Client: The target is a DUF2249 domain-containing protein from the Terrabacteria group, and the site is mostly helical. The binder is an antibody Fv.

Target sequence: MSEFTASVDVRKYPPRDKHAVIFDTLGKLKSGEAMELINDHDPKPLYYELSAEHEEKFEWEYLQNGPELWRVSIKRK

Starting binder: VH: QVQLVQSGAEVKKPGASVKVSCKAFGYTFTDYIIHWVRQAPGQGLEWVGWIDPDSGETNYAQKFQGRVTMTRDTSISTAYMELSRLRSDDTAVYYCARSSFWLHVPRIWGQGTMVTVSS VL: DIQMTQSPSSVSASVGDRVTIACRASESIIASLNWYQQRPGKAPQLLIYAKWMLRSGVPSRFSGSGSGTDFTLTINSLQPEDFATYYCQQSYDEPFTFGGGTKLEIK

Co-folded model of the target and the binder:
Amino acid sequence: MSEFTASVDVRKYPPRDKHAVIFDTLGKLKSGEAMELINDHDPKPLYYELSAEHEEKFEWEYLQNGPELWRVSIKRK
Amino acid sequence: QVQLVQSGAEVKKPGASVKVSCKAFGYTFTDYIIHWVRQAPGQGLEWVGWIDPDSGETNYAQKFQGRVTMTRDTSISTAYMELSRLRSDDTAVYYCARSSFWLHVPRIWGQGTMVTVSS
Amino acid sequence: DIQMTQSPSSVSASVGDRVTIACRASESIIASLNWYQQRPGKAPQLLIYAKWMLRSGVPSRFSGSGSGTDFTLTINSLQPEDFATYYCQQSYDEPFTFGGGTKLEIK
């Protein structure tokens, strides 16, 4: 069973579109809903962005830590 | 408290240069991008460019290429914008604003610096 | 450069009204659209980023919507303090251009 309201595989997007698609998806989440983020490398820079600018809105949890596939749960508080 | 404080108003003649300062308070200066945005009297907002205070890297709107130089002094947490060969249509309020590196959304704004170019 | 076309240029409305302001990008910006409020003599203040993300402290009567190229700012139940000029801005690709502004006058 999926525990995610949305799943974004950022490998499918050109680099410029990645953060726009991520934030479009995050903006759709209601409180308690989560997005799955899938990437081919550690999306740590997004973690820093959310922590620095949006920390009161989202929770971050690594589901899979590579080395080839990274999966993260991002939950709207 | 996070704050950007800009230098005072300037009056310049055409052909001169102006250098506006933007001092950062309450955060690690090198962790965020500084944008410069201007607004002519009674007009809309116009993006001038940004500087990454950590690396010194800049990005300028094409309109200002060759006339604008953005710099910073990390030891005093201060960004600068210098505009040369001033024209009367450069008369505007110049704002600095802070954004994150990734999202580039100007979230925290300075109070603005009025630059008047007149003969 | 991505051009941002904002309409109307001005609107008069009464307290309690619903007001909408439109912003169109010349090419898709996905969700990289921001809304600012500017009161006379003051710096712009961010209201909404990434199309619909309300900044902390912004009243819930403000909302953003849209897709790709066509975006809307909505103010439900207009209040006297909402008298200001509103700007959209894209933060998708440099130069990060602004719309021309919409002046909201309370009648």

Consultant: All structures and binding effects here are computed, not measured. Numbering is sequential along each chain; binder residues are marked heavy or light, and the rest are the target's.

Client: The opening round is heavy H104→Y + heavy R107→K + light E94→D. Of these, only heavy R107 has a steady contact, a salt bridge to E53. What does the set do to binding?

Consultant: Predicted binding is about unchanged, so the starting design remains the current lead. Lysine keeps the bridge, and the other two positions stay unengaged. Heavy F101 now meets P45 and heavy L103 meets H19, without evident benefit.

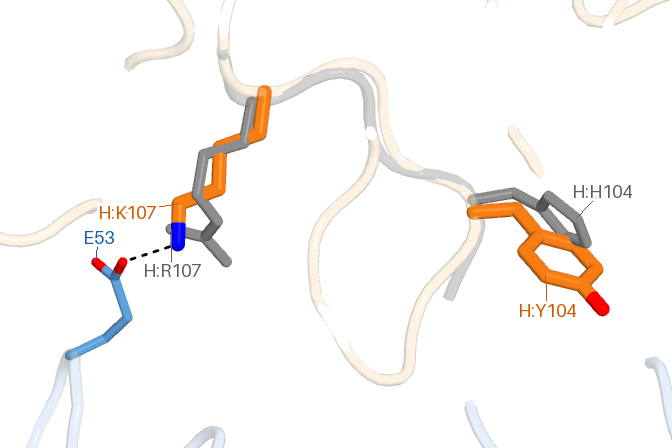
Heavy R107→K and heavy H104→Y with target E53, showing old side chains in gray, new ones in orange and target residues in blue. In every panel, a dashed line is a polar contact in that particular model; the text goes by what most predictions agree on, which may be fewer bonds.

Client: Heavy H104 has no lasting contact with the target. Would heavy H104→M bind less well than the current lead?

Consultant: No, it is predicted to bind about as well, and is not kept. Methionine finds no partner either, which probably explains the tie.

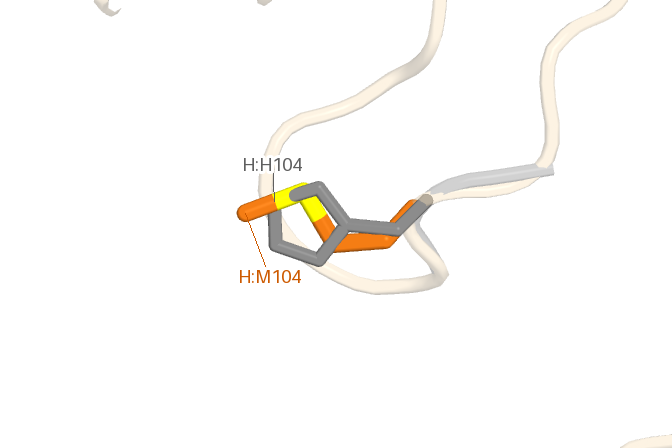
Heavy H104→M, with no target residue near enough to draw.

Client: Next is heavy S100→T + light R55→Q + light S91→R. Heavy S100 hydrogen-bonds to E49 and rests against E53, light R55 grazes K57, and light S91 has no steady partner. Is this favourable?

Consultant: No, the prediction is unfavourable, so the set is dropped. Threonine keeps serine's contacts, glutamine hydrogen-bonds to E53, arginine brushes H19, and heavy CDR3 gains contacts. These don't explain the loss, and no single edit can be blamed.

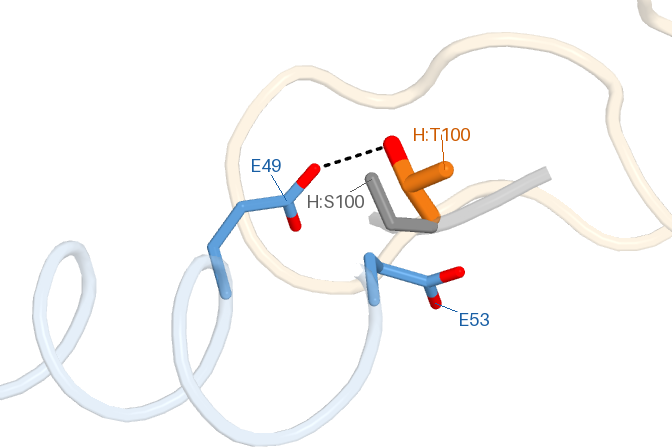
Heavy S100→T beside target E49 and E53.

Client: Heavy R107→H replaces the arginine that bridges to E53. Is it true that recognition would suffer?

Consultant: Not true; predicted recognition holds steady, and the current lead stays. Histidine makes no stable contact, suggesting that this salt bridge is dispensable.

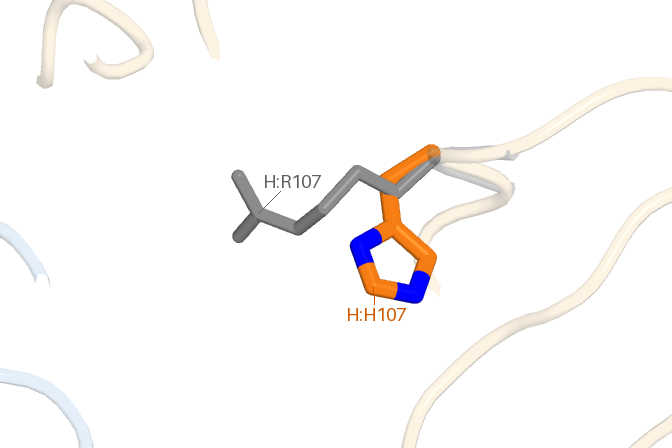
Heavy R107→H, with no target residue within drawing range.

Client: Light Y92 lies against R16 and hydrogen-bonds to D17. Is light Y92→E predicted to be the better binder?

Consultant: No, it is predicted to be far worse and is discarded. No reliable binding pose emerges. Plausibly, losing the ring removes packing against R16, while the new negative charge repels D17.

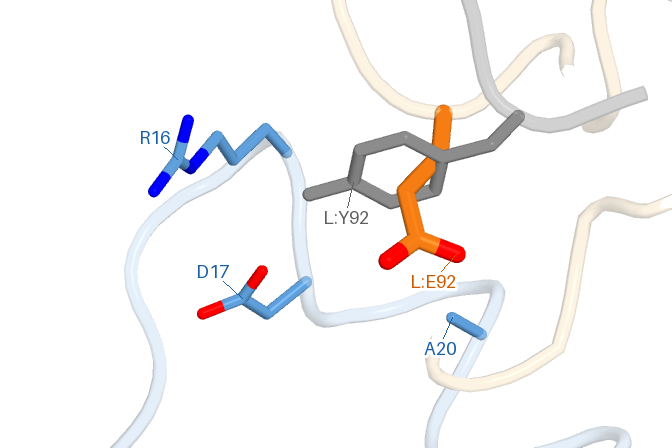
Light Y92→E with target R16, D17 and A20.

Client: Light I30 nestles against D17, A20 and V21. Does the binder attach better after light I30→T?

Consultant: No, modelled attachment is far weaker, so isoleucine stays. The variant cannot be placed with confidence. Smaller, polar threonine probably covers the nonpolar patch of A20 and V21 poorly.

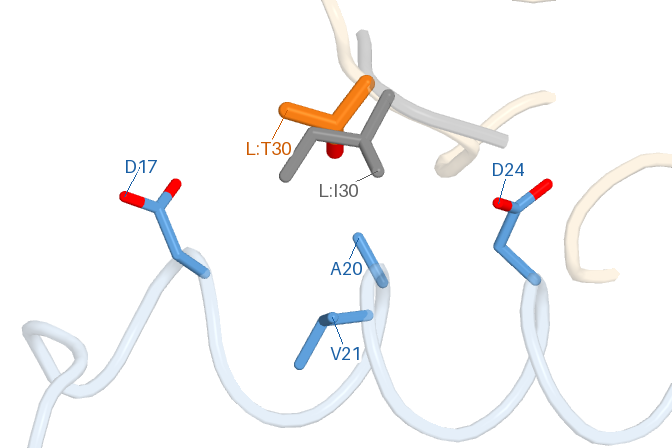
Light I30→T with target D17, A20, V21 and D24.

Client: What happens with heavy R107→S, which swaps the salt-bridge partner of E53 for a short side chain?

Consultant: Predicted binding weakens, and the edit is dropped. The pose is uncertain. Since histidine loses the bridge harmlessly, serine's small size is a likelier cause than its lack of charge.

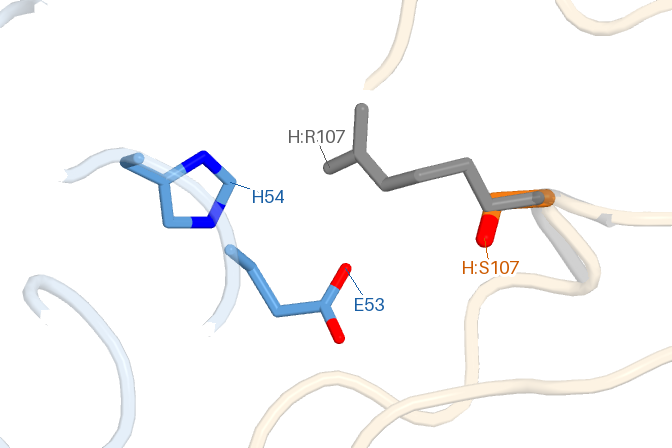
Heavy R107→S laid onto the earlier pose, near target E53 and H54.

Client: Take light I30→Y + light A31→Y + light Y49→Q. Light I30 touches D17, A20 and V21; light A31 touches D24; light Y49, in the framework, leans on H54 and hydrogen-bonds to it and K57. Would this bind less well?

Consultant: Yes, far less well by prediction, and nothing is kept. There is no trustworthy pose. The new rings may crowd the helix, or the lost ring may matter; this round cannot separate them.

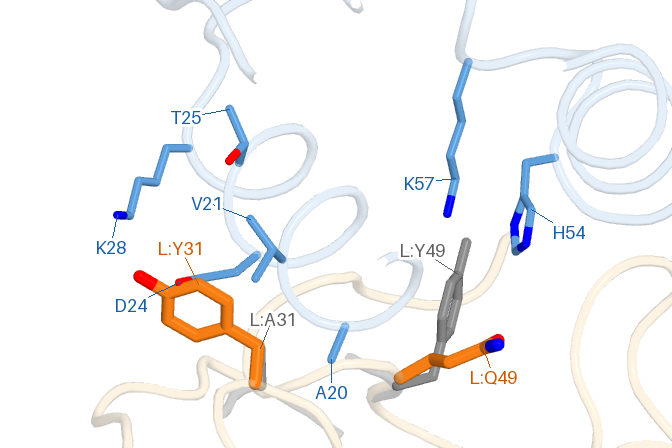
Light Y49→Q and light A31→Y laid onto the earlier pose, with target residues including A20, D24, H54 and K57.

Client: Light K51 forms a salt bridge with D24. Is light K51→H a favourable edit?

Consultant: It is predicted to be neutral and is not adopted. Histidine hydrogen-bonds to D24, and light A31 gains contact with A20. A polar contact seems able to replace the charge pair.

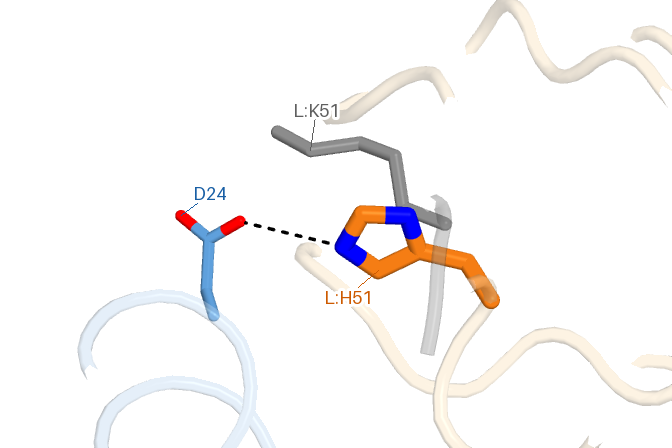
Light K51→H beside target D24.

Client: Light I30→W enlarges the side chain touching D17, A20 and V21. Is it true that this impairs recognition?

Consultant: True, predicted recognition is impaired, so the current lead stands. The pose is unreliable, but with threonine also losing, this spot appears to suit a medium-sized nonpolar side chain.

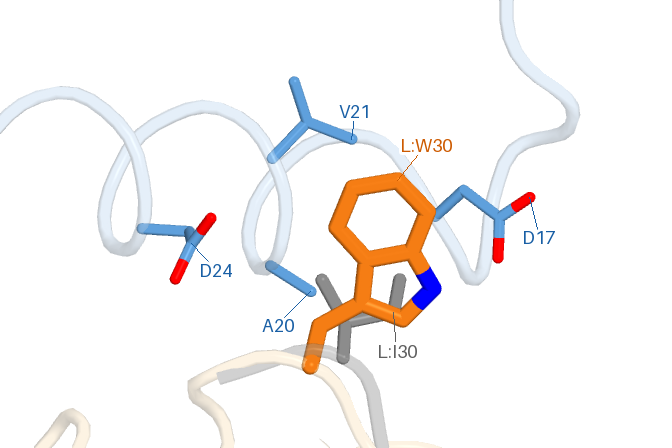
Light I30→W with target D17, A20, V21 and D24.

Client: Heavy W102 hydrogen-bonds to H19 and lies against H19, P45, L46 and E49. Is heavy W102→N predicted to bind better?

Consultant: Yes, it is predicted better and becomes the current lead. Asparagine touches only P45, while heavy L103 gains contact with H19. The loop may settle differently, but the contacts alone don't explain the gain.

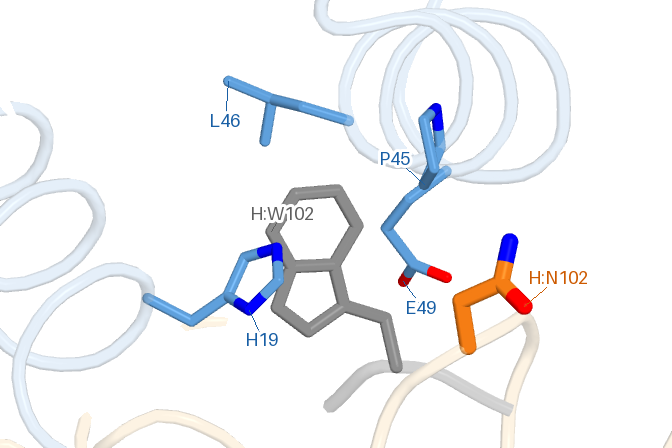
Heavy W102→N with target H19, P45, L46 and E49.

Client: In this lead, light M53 sits against F23, H54 and F58. Does the binder attach better after light M53→L?

Consultant: Yes, modelled attachment improves, and the edit joins the current lead. Leucine retains F23 and H54, though not F58. Being less flexible than methionine, it may settle on this aromatic patch at lower cost.

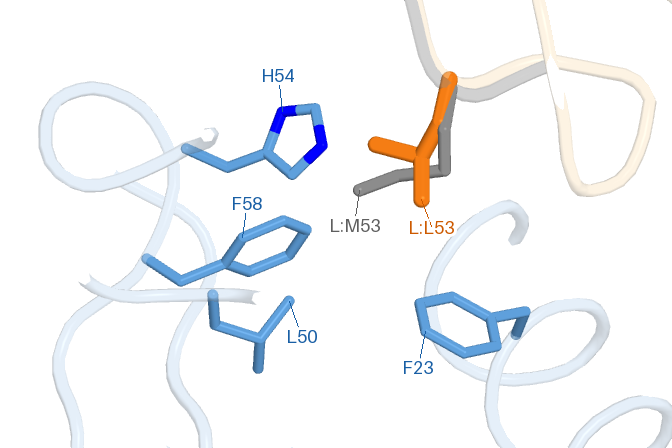
Light M53→L among target F23, L50, H54 and F58.

Client: Heavy R107 now bridges to E49. What consequence does heavy R107→K have here?

Consultant: Essentially none is predicted, so arginine stays. Lysine bridges to E53, heavy N102 gains a hydrogen bond to H19, and heavy L103 loses contact with E49. Either glutamate appears an acceptable partner.

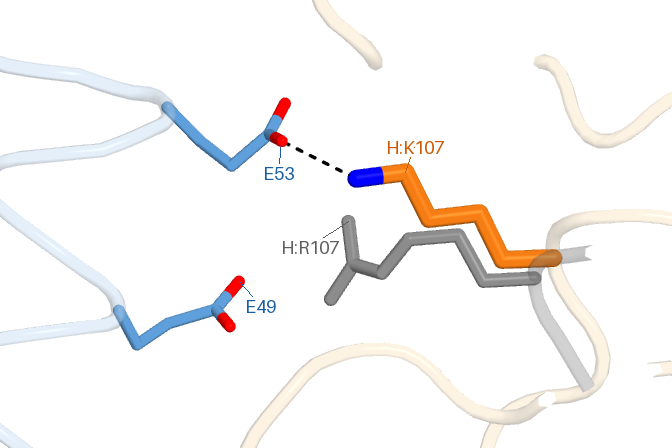
Heavy R107→K with target E49 and E53.

Client: Light K51 still pairs with D24. Would light K51→Y bind less well than the current lead?

Consultant: No, it is expected to bind about as well, and the lead is unchanged. Tyrosine hydrogen-bonds to D24, again suggesting that positive charge is optional here.

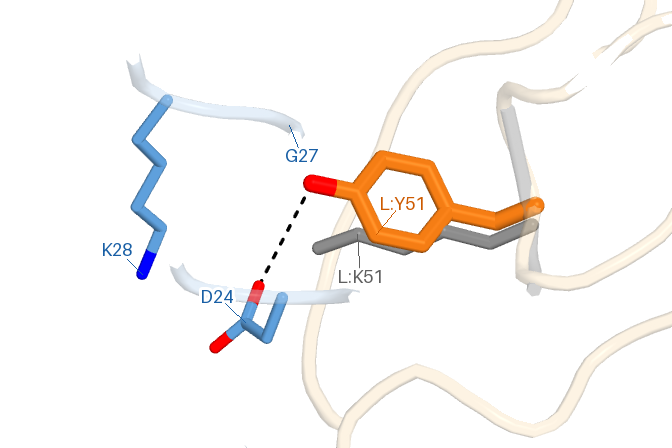
Light K51→Y with target D24, G27 and K28.

Client: Consider heavy P53→A + heavy N102→W + light K51→Y. Heavy P53 has no steady contact, heavy N102 now touches H19 and makes a backbone hydrogen bond with it, and light K51 bridges to D24. Is the combination favourable?

Consultant: Yes, it is predicted favourable and becomes the current lead. Tryptophan keeps the backbone bond, adds another hydrogen bond to H19, and spreads across H19, F23, P45, L46 and E49. Alanine stays unengaged, and tyrosine only skims D24 and G27. Light A31 gains F23, while heavy L103 loses H19 and E49. The broad ring packing may help, but removing this tryptophan improves an earlier lead, so context probably matters and no edit earns sole credit.

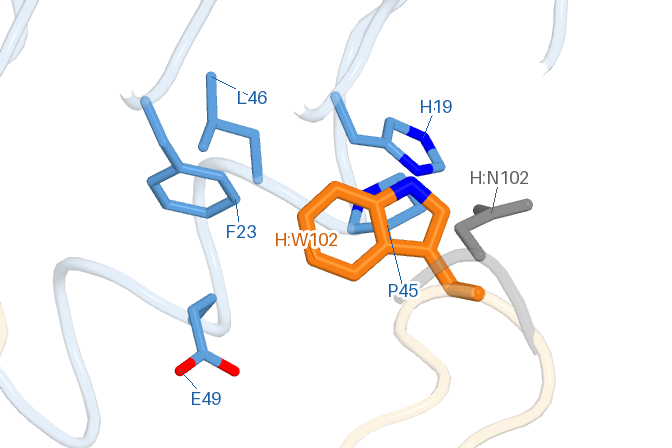
Heavy N102→W with target H19, F23, P45, L46 and E49.

Client: Which design is best overall?

Consultant: That one, which differs from the start by heavy P53→A + light K51→Y + light M53→L. It is predicted to bind far better than the start, with moderate confidence in its interface.

Its sequence: VH: QVQLVQSGAEVKKPGASVKVSCKAFGYTFTDYIIHWVRQAPGQGLEWVGWIDADSGETNYAQKFQGRVTMTRDTSISTAYMELSRLRSDDTAVYYCARSSFWLHVPRIWGQGTMVTVSS VL: DIQMTQSPSSVSASVGDRVTIACRASESIIASLNWYQQRPGKAPQLLIYAYWLLRSGVPSRFSGSGSGTDFTLTINSLQPEDFATYYCQQSYDEPFTFGGGTKLEIK

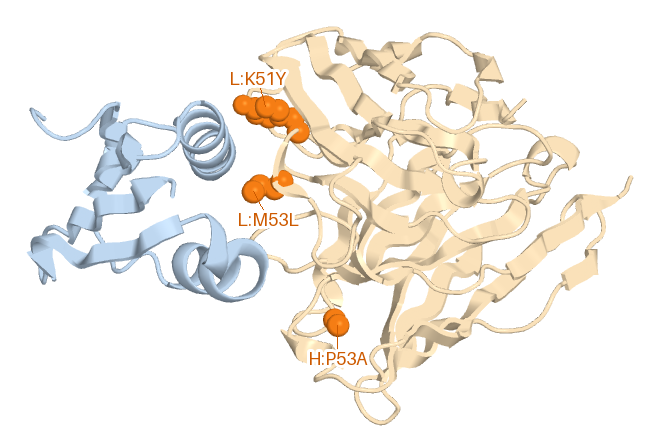
The final complex, with the target pale blue, the binder pale orange and side chains differing from the start as orange spheres.

Client: What does this target want from a binder?

Consultant: The predictions favour medium-sized nonpolar side chains at two places: light I30 against A20 and V21, and light L53 against F23 and H54. They also favour keeping light Y92, with its ring and hydrogen bond, at R16 and D17. Heavy 102 faces H19 and P45, where asparagine or tryptophan can serve, apparently depending on context. Light Y49, light W52 and light D93 also line the interface, though none is edited alone.

Charge seems negotiable at light 51, which accepts lysine, histidine or tyrosine, and at heavy 107, which accepts arginine, lysine or histidine. The predictions argue against serine at heavy 107, glutamate at light 92, and either a small polar side chain or a bulky ring at light 30.